The binder covers a mostly helical patch, with its adjoining loops, on a response regulator from an Acidimicrobiia bacterium.

Target: MEAADQSLMNAAPLVLVIEDSPVVQHLLRATLTPMGVGLLFAGDGETGLELARAHVPEVITLDIGLPGINGWGVLAEVRSAPATAGIGVIVLTAHVQKSMEIAAVEGGADGFITKPFRPQDLRAEVGGLLDRRSVFAPIS

Starting antibody Fv: VH: QVQLQQSGADLVRPGASVKLSCTASGFKVRDYFIHWVKQRPEQGLEWIGRIMTETGLLKYAPKFQDKATLTADTSSNTAYLQLSSLTSEDTAVYYCGRAYPEASWGQGTTLTVSS VL: DIVMTQSQKLMSTSVGDRVSITCKASQIIYDNVAWYQQKPGQSPKPLIYLASKRHTGVPDRFTGSGSGTDFTLTINNVQSDDLADYFCLQERTVQRTFGAGTKLELK

Here is the predicted structure of the unmutated complex.
Amino acid sequence: MEAADQSLMNAAPLVLVIEDSPVVQHLLRATLTPMGVGLLFAGDGETGLELARAHVPEVITLDIGLPGINGWGVLAEVRSAPATAGIGVIVLTAHVQKSMEIAAVEGGADGFITKPFRPQDLRAEVGGLLDRRSVFAPIS
Amino acid sequence: QVQLQQSGADLVRPGASVKLSCTASGFKVRDYFIHWVKQRPEQGLEWIGRIMTETGLLKYAPKFQDKATLTADTSSNTAYLQLSSLTSEDTAVYYCGRAYPEASWGQGTTLTVSS
Amino acid sequence: DIVMTQSQKLMSTSVGDRVSITCKASQIIYDNVAWYQQKPGQSPKPLIYLASKRHTGVPDRFTGSGSGTDFTLTINNVQSDDLADYFCLQERTVQRTFGAGTKLELK
Repeated sequence: MEAADQSLMNAAPLVLVIEDSPVVQHLLRATLTPMGVGLLFAGDGETGLELARAHVPEVITLDIGLPGINGWGVLAEVRSAPATAGIGVIVLTAHVQKSMEIAAVEGGADGFITKPFRPQDLRAEVGGLLDRRSVFAPIS
Repeated sequence: QVQLQQSGADLVRPGASVKLSCTASGFKVRDYFIHWVKQRPEQGLEWIGRIMTETGLLKYAPKFQDKATLTADTSSNTAYLQLSSLTSEDTAVYYCGRAYPEASWGQGTTLTVSS
Repeated sequence: DIVMTQSQKLMSTSVGDRVSITCKASQIIYDNVAWYQQKPGQSPKPLIYLASKRHTGVPDRFTGSGSGTDFTLTINNVQSDDLADYFCLQERTVQRTFGAGTKLELK
């Protein structure tokens, strides 16, 4: 059972959720599980970066309001290292200010979603990034 | 309409400092990144850094970390590039710009560093 | 640092021609590429963002294509007003990096 489950996860795309709220983590798990992706969770930015480096997920959902290194710092670190620079990053924020969208876009995020979000909208963003990587990004 | 108006050409001596200005109209500088770029004929376009005061986000390219200081004044809607310890290598045209949602560049400021 | 390589420094063309200017990134940047036009004595003028989207007011004879690492700016029906330097710019990282430019001149 565990070996077969791990084999399926190794073949499936990985999504890393960087989110400090257990309630939001639970919501993100429920939203993303139907997509058949493997899921990794980090409760802070430092742990998120460690998992990103170790596993090189296809997509990161990144909550900006993290304790420790803030979410903008996480995005910058992911983009600065060649090994992780190609990971799709969707920024999640409770802030609706124009400056937050601009910060996400100019920081190199691939998607930007304000909370609260509809589950189908998040799935569409994640799915779009997974499709884009499989079609346009050669394995290197 | 979005416009960025830069300060006029400047001639300065080596070792001095200079502060170049970039005044925005049609948008509030506090809410957007203002980028700065250096251009020399032989070295092309070099990104210096960017600033957005609303978020507190400020980043320099490593080459410019000890050369450039970016600030902005929301009351005058003006961004500034300060260059210190000037040498002949700082002779260039300097542009300010907004990259998003639509890119817009200032007209450029020519800085000449000469003894 | 992401290096943006424009292998052609100079291209000669004639009015009415179709010209393709290439740019290669040293790592995958998906569609985070912009193209700029610059004429002597003028500031850079934005043409293309997100690899293929035209900025407001840019004629439709300018098209951008590519994704990943290989990008192309195509100018159809070249006009004398299109004789300029053309730069690619990667926007994947906070630290922006420019290509060295391609000068388009008349034969």

Binder residues are marked HC (heavy chain) or LC (light chain) and numbered sequentially along each chain; unmarked residues are the target's. All structures and binding outcomes here are computed, not measured. Each step is compared with the baseline, the best design so far.

Q: HC Phe33 rests against Ile102, Ala103 and Glu106, while LC Glu91 grazes Gly108. Would HC phenylalanine 33 to leucine with LC glutamate 91 to aspartate be preferred over the baseline?

A: No, the baseline is predicted to bind far better. The variant finds no reliable pose. Leucine may cover the helix less fully than a ring, though either substitution could be responsible.

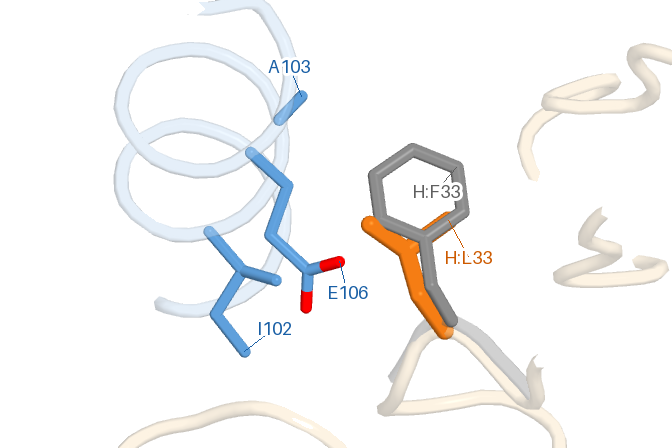
HC phenylalanine 33 to leucine, overlaid on the baseline pose, with the old side chain gray, the new orange, and target Ile102, Ala103 and Glu106 blue. The close-ups each come from a single predicted structure, whose polar contacts are dashed; the discussion ignores those that don't recur across predictions.

Q: LC Val94 contacts Gly107; LC Arg96 salt-bridges Glu106 and hydrogen-bonds to its backbone. How do LC valine 94 to alanine and LC arginine 96 to lysine affect complex formation?

A: It is predicted to be favored, and both substitutions carry forward. LC Ala94 only brushes Glu106 and Gly107; LC Lys96 keeps the backbone bond without the salt bridge. These reduced contacts do not explain the gain.

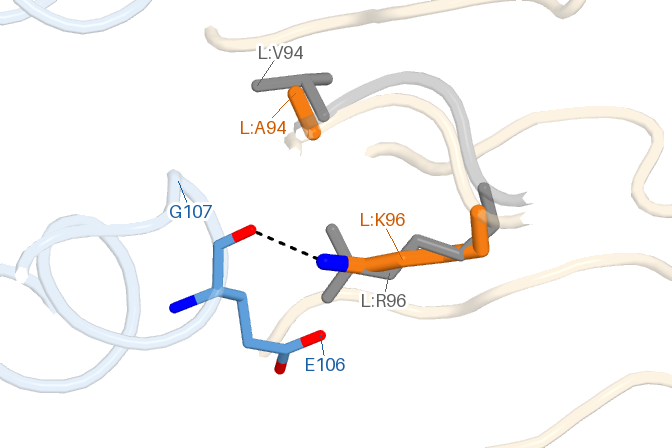
LC valine 94 to alanine and LC arginine 96 to lysine, with Glu106 and Gly107.

Q: HC Glu54 touches Ser99. LC Arg92, near the like-charged Arg79 and Arg132, salt-bridges Asp110 and bonds to the backbone of Ala85, Gly86 and Ile87. Does HC glutamate 54 to asparagine with LC arginine 92 to histidine improve binding?

A: No, predicted binding declines sharply, leaving no dependable pose. Histidine, shorter and mostly uncharged, probably cannot sustain arginine's network.

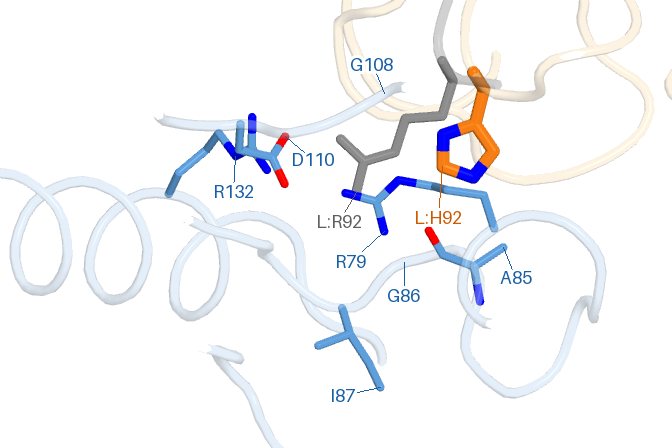
LC arginine 92 to histidine, overlaid on the baseline pose near Ala85 and Asp110.

Q: HC Met52 lies against Ser99, Ile102 and Ala103; LC Gln27 skims Pro82 and Ala85. What's the verdict on HC methionine 52 to asparagine with LC glutamine 27 to phenylalanine?

A: Unfavorable: much weaker predicted binding, with no convincing complex. Losing methionine's flexible hydrophobic contact seems the likelier cause.

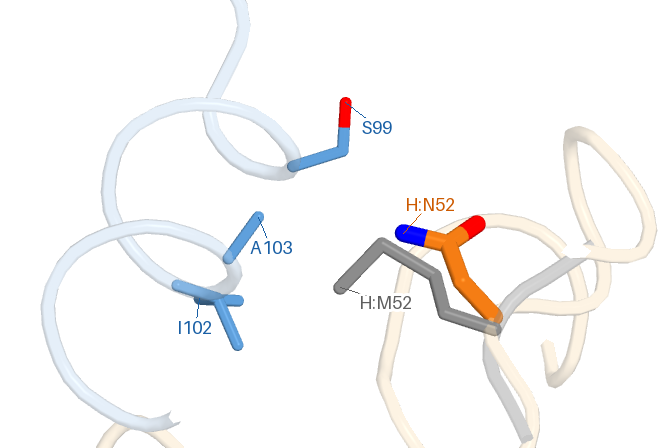
HC methionine 52 to asparagine, overlaid on the baseline pose near Ser99, Ile102 and Ala103.

Q: HC Arg50 bonds to the Glu106 backbone; HC Tyr100 hydrogen-bonds to Glu101 and covers Ile102, Val105 and Glu106. Is HC arginine 50 to leucine with HC tyrosine 100 to asparagine beneficial, detrimental or neutral?

A: Strongly detrimental in the prediction, which cannot place the binder reliably. Leucine's side chain cannot hydrogen-bond and asparagine lacks a ring, so both may contribute.

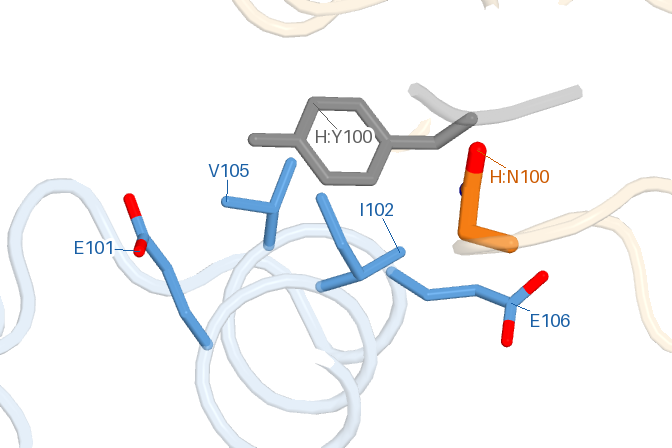
HC tyrosine 100 to asparagine, with Glu101, Ile102 and Val105.

Q: HC Thr55 contacts Ser99, and LC Asn32 just reaches Asp110. Would HC threonine 55 to leucine with LC asparagine 32 to arginine be preferred?

A: Yes, it is predicted to bind better and becomes the baseline. HC Leu55 adds contact with Met100, and LC Arg32 bonds to the backbone of Val105 and Ala109, although LC Tyr30 loses its Arg133 hydrogen bond. Hydrophobic packing, arginine's reach or both may help.

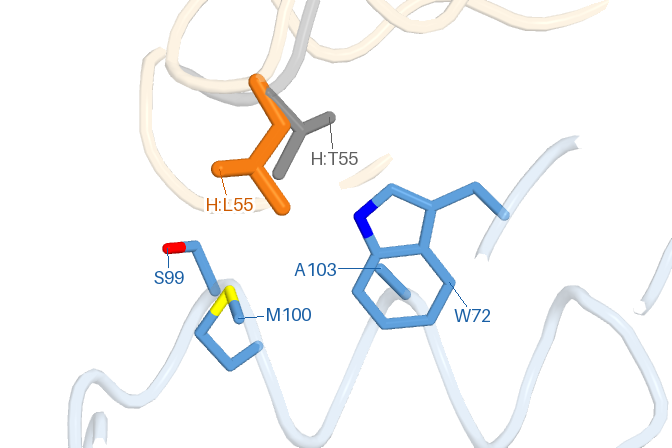
HC threonine 55 to leucine, with Trp72, Ser99 and Met100.

Q: HC Leu57 leans on Trp72, and LC Thr93 on Arg79. What do HC leucine 57 to histidine and LC threonine 93 to asparagine do to complex formation?

A: They are predicted to leave it about unchanged, so the baseline stays. HC His57 still meets Trp72, LC Asn93 only grazes Arg79 and Glu106, and HC Met52 leaves Ala103. These positions appear somewhat tolerant.

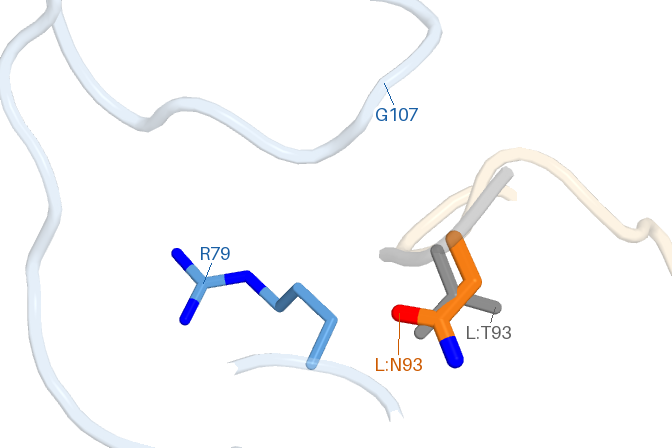
LC threonine 93 to asparagine, with Arg79 and Gly107.

Q: HC Asp31 brushes Ser99 and Ile102, while the HC Tyr100 hydroxyl bonds to Glu101. Does HC aspartate 31 to isoleucine with HC tyrosine 100 to phenylalanine improve binding?

A: No, predicted binding declines. HC Ile31 stays peripheral, and HC Phe100 keeps the packing but loses the Glu101 bond. That loss may outweigh a new bond from HC Glu54 to Ser99.

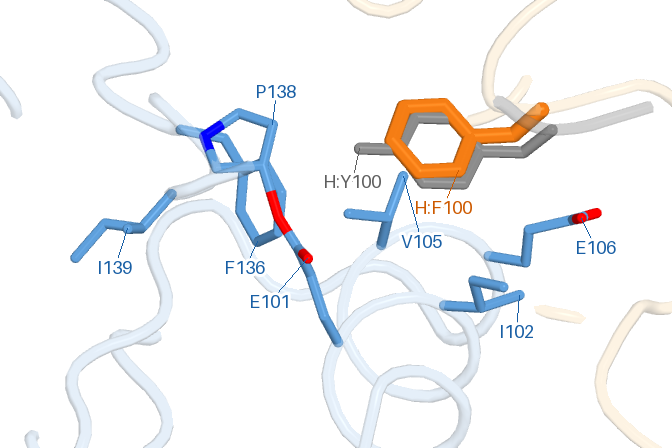
HC tyrosine 100 to phenylalanine, with Glu101, Ile102 and Val105.

Q: HC Met52 covers Ser99, Ile102 and Ala103; HC Leu55 meets Ser99 and Met100. What's the verdict on HC methionine 52 to histidine with HC leucine 55 to tyrosine?

A: Unfavorable: far weaker modelled binding, without a trustworthy pose. Rigid rings may fit poorly where aliphatic chains follow the helix.

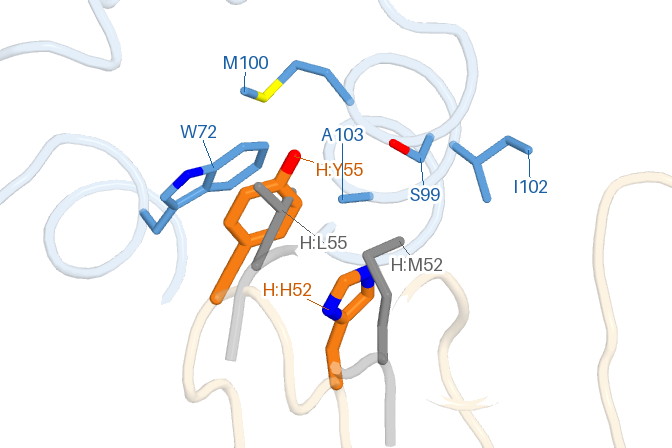
HC methionine 52 to histidine and HC leucine 55 to tyrosine, with Ser99, Met100 and Ile102.

Q: HC Tyr32 contacts Lys98 and shares Ile102 with HC Phe33. Is HC tyrosine 32 to leucine with HC phenylalanine 33 to tyrosine beneficial, detrimental or neutral?

A: Highly detrimental, as computed; no credible pose emerges. Removing one ring may loosen packing, while a hydroxyl on the other may crowd it.

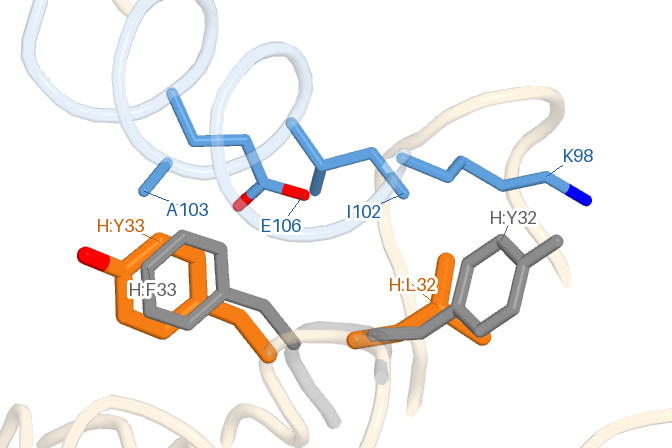
HC tyrosine 32 to leucine and HC phenylalanine 33 to tyrosine, with Lys98, Ile102 and Glu106.

Q: HC His35 hydrogen-bonds to Glu106; LC Arg92 holds Asp110 and the backbone of Ala85 and Ile87. Would HC histidine 35 to arginine with LC arginine 92 to tryptophan be preferred?

A: No, the baseline is expected to bind far better. The variant's placement is uncertain. Tryptophan cannot form the salt bridge, and arginine may be too long for HC position 35.

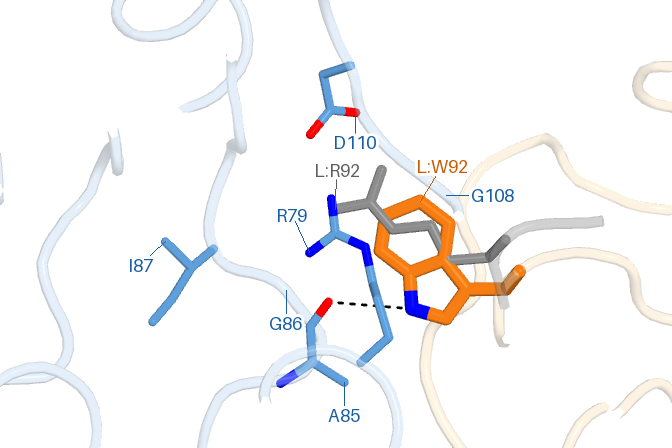
LC arginine 92 to tryptophan, with Ala85, Ile87 and Asp110.

Q: LC Tyr30 bonds to backbone at Gly86, and LC Arg32 at Val105 and Ala109. How do LC tyrosine 30 to lysine and LC arginine 32 to lysine affect complex formation?

A: No real change is predicted, and the baseline stays. LC Lys30 merely skims the target, LC Lys32 makes no lasting contact, and HC Arg50 and LC Arg92 lose backbone bonds to Glu106 and Ile87, respectively. The contacts do not explain why this costs so little.

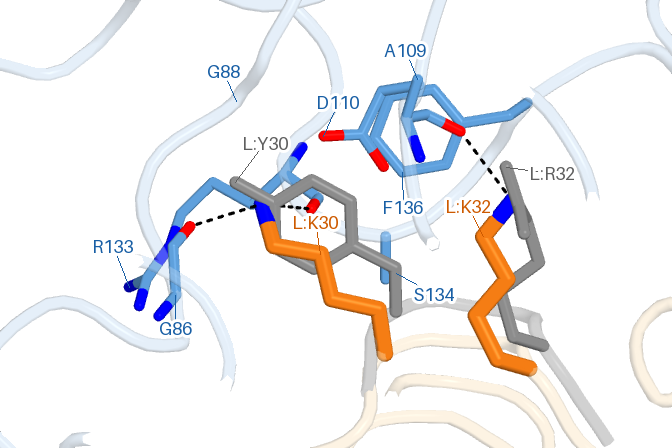
LC tyrosine 30 to lysine and LC arginine 32 to lysine, with Gly86 and Ala109.

Q: HC Glu54 rests on Ser99, and HC Ala99 grazes Glu106. Does HC glutamate 54 to aspartate with HC alanine 99 to leucine improve binding?

A: Yes, predicted binding improves, and both are kept. HC Asp54 hydrogen-bonds to Gln97 and Ser99, while HC Leu99 still only grazes Glu106. The shorter acid may position its carboxylate better, offsetting the lost HC Arg50 bond to Glu106 and LC Tyr30 packing against Gly86, though its effect is not isolated.

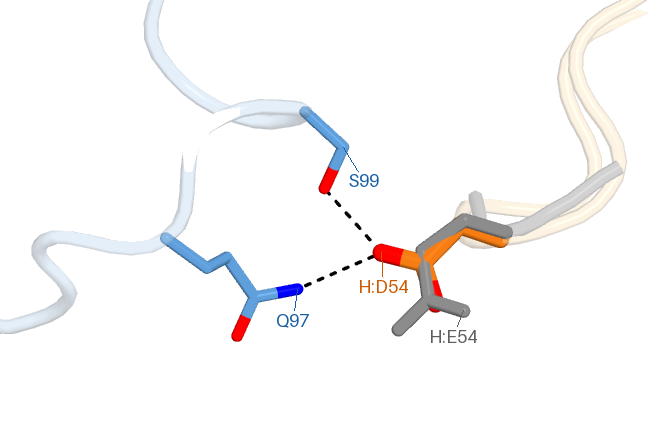
HC glutamate 54 to aspartate, with Gln97 and Ser99.

Q: HC Tyr100 spans Glu101, Ile102, Val105 and Glu106; LC Thr93 touches Arg79. What's the verdict on HC tyrosine 100 to proline with LC threonine 93 to isoleucine?

A: Unfavorable: much weaker predicted binding. LC Ile93 retains Arg79, but HC Pro100 has no stable contact, and hydrogen bonds from HC Tyr32 to Lys98 and HC Asp54 to Gln97 disappear. Proline probably removes an anchor and may reshape the loop.

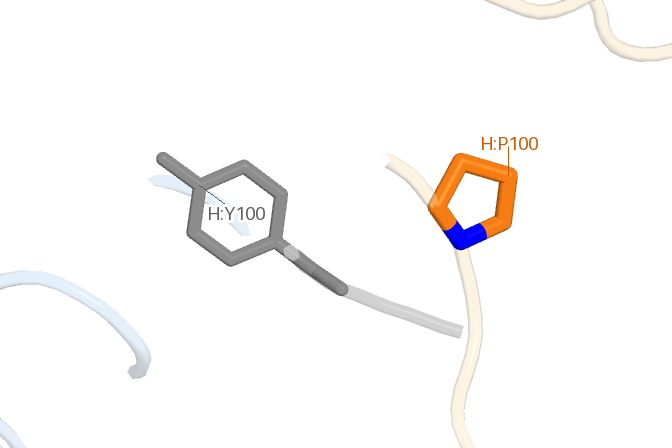
HC tyrosine 100 to proline, with the baseline binder overlaid on the new pose.

Q: HC Phe33 covers Ile102, Ala103 and Glu106; LC Arg32 bonds to the backbone of Val105 and Ala109. Is HC phenylalanine 33 to lysine with LC arginine 32 to histidine beneficial, detrimental or neutral?

A: Severely detrimental in the model, which settles on no reliable complex. Lysine's charge probably suits Ile102 and Ala103 poorly, and histidine may fall short of the backbone.

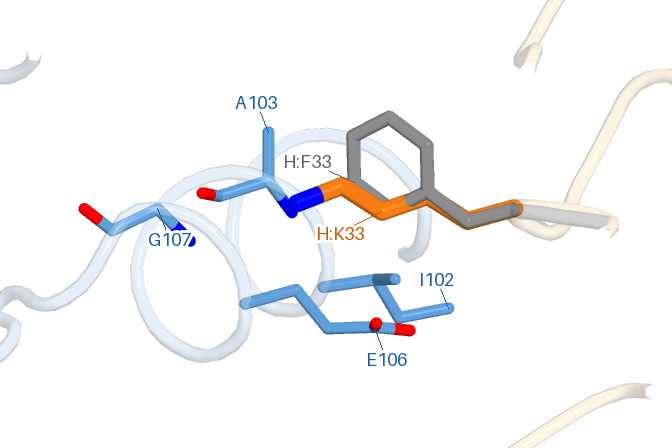
HC phenylalanine 33 to lysine, overlaid on the baseline pose near Ile102, Ala103 and Glu106.

Q: HC Asp31 skims Ser99 and Ile102, and HC Leu57 sits against Trp72. Would HC aspartate 31 to glutamate with HC leucine 57 to tyrosine be preferred?

A: No, the baseline is predicted to bind far better. HC Glu31 remains marginal; HC Tyr57 hydrogen-bonds to Trp72 and contacts Ala103, but HC Asp54 loses its bonds to Gln97 and Ser99. The larger side chain may displace their shared loop.

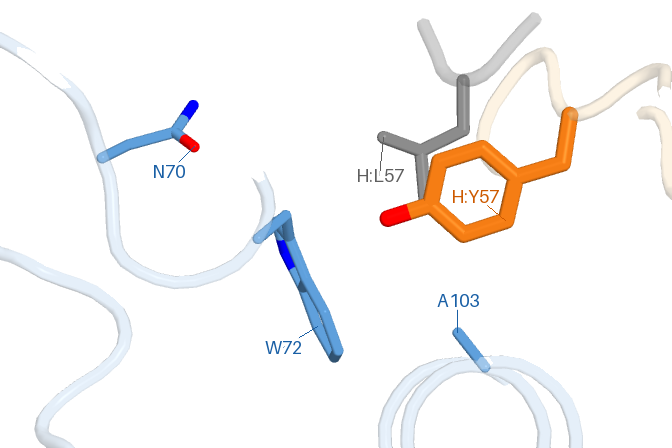
HC leucine 57 to tyrosine, with Asn70, Trp72 and Ala103.

Q: LC Tyr30 bonds to the Gly86 backbone and touches Arg132 and Phe136; LC Arg92 holds Asp110 and the Ala85 backbone. How do LC tyrosine 30 to tryptophan and LC arginine 92 to lysine affect complex formation?

A: It is predicted to be disfavored. LC Trp30 keeps the Gly86 bond and spreads onto Gly88, Asp110, Leu129 and Arg133, but leaves Phe136. LC Lys92 retains the salt bridge without the backbone bond, suggesting that charge alone may not replace arginine.

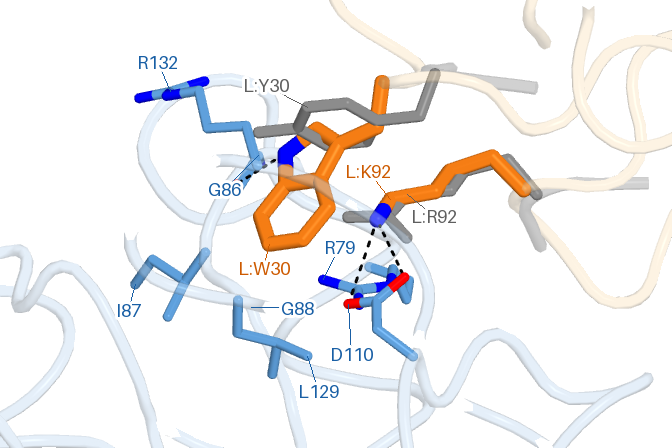
LC tyrosine 30 to tryptophan and LC arginine 92 to lysine, with Arg79, Gly86, Asp110 and Arg132.

The best design overall, predicted to bind far better than the start and placed with confidence, carries six substitutions, giving HC Asp54, HC Leu55, HC Leu99, LC Arg32, LC Ala94 and LC Lys96.

Final antibody Fv: VH: QVQLQQSGADLVRPGASVKLSCTASGFKVRDYFIHWVKQRPEQGLEWIGRIMTDLGLLKYAPKFQDKATLTADTSSNTAYLQLSSLTSEDTAVYYCGRLYPEASWGQGTTLTVSS VL: DIVMTQSQKLMSTSVGDRVSITCKASQIIYDRVAWYQQKPGQSPKPLIYLASKRHTGVPDRFTGSGSGTDFTLTINNVQSDDLADYFCLQERTAQKTFGAGTKLELK

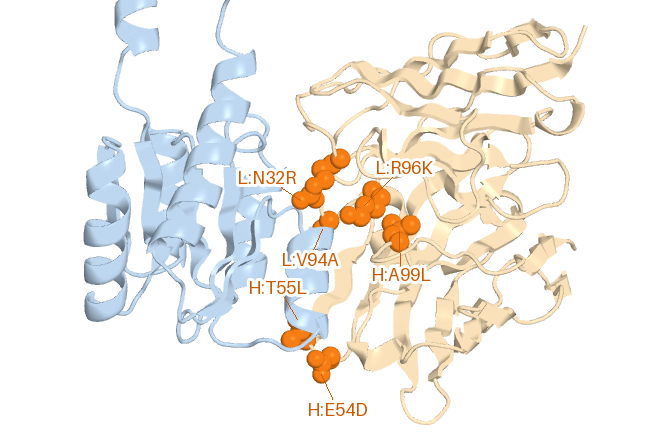
The final complex, with the target pale blue, the binder pale orange, and side chains that differ from the start as orange spheres.

Because substitutions come in pairs, each position's needs are inferred. Along the helix from Lys98 to Glu106, the predictions favor aromatic rings at HC Tyr32, HC Phe33 and HC Tyr100, the last with its hydroxyl for Glu101. They favor aliphatic chains at HC Met52 and HC Leu55, a short acid at HC Asp54 for Gln97 and Ser99, and hydrogen-bond donors for Glu106 at HC His35 and LC Lys96. In the neighboring loops they favor LC Arg92, which reaches both Asp110 and backbone; LC Tyr30 and LC Arg32 also bond to backbone but appear more replaceable. They argue against proline or asparagine at HC position 100, charge at HC position 33, bulky tyrosines at HC positions 55 and 57, and giving up LC Arg92.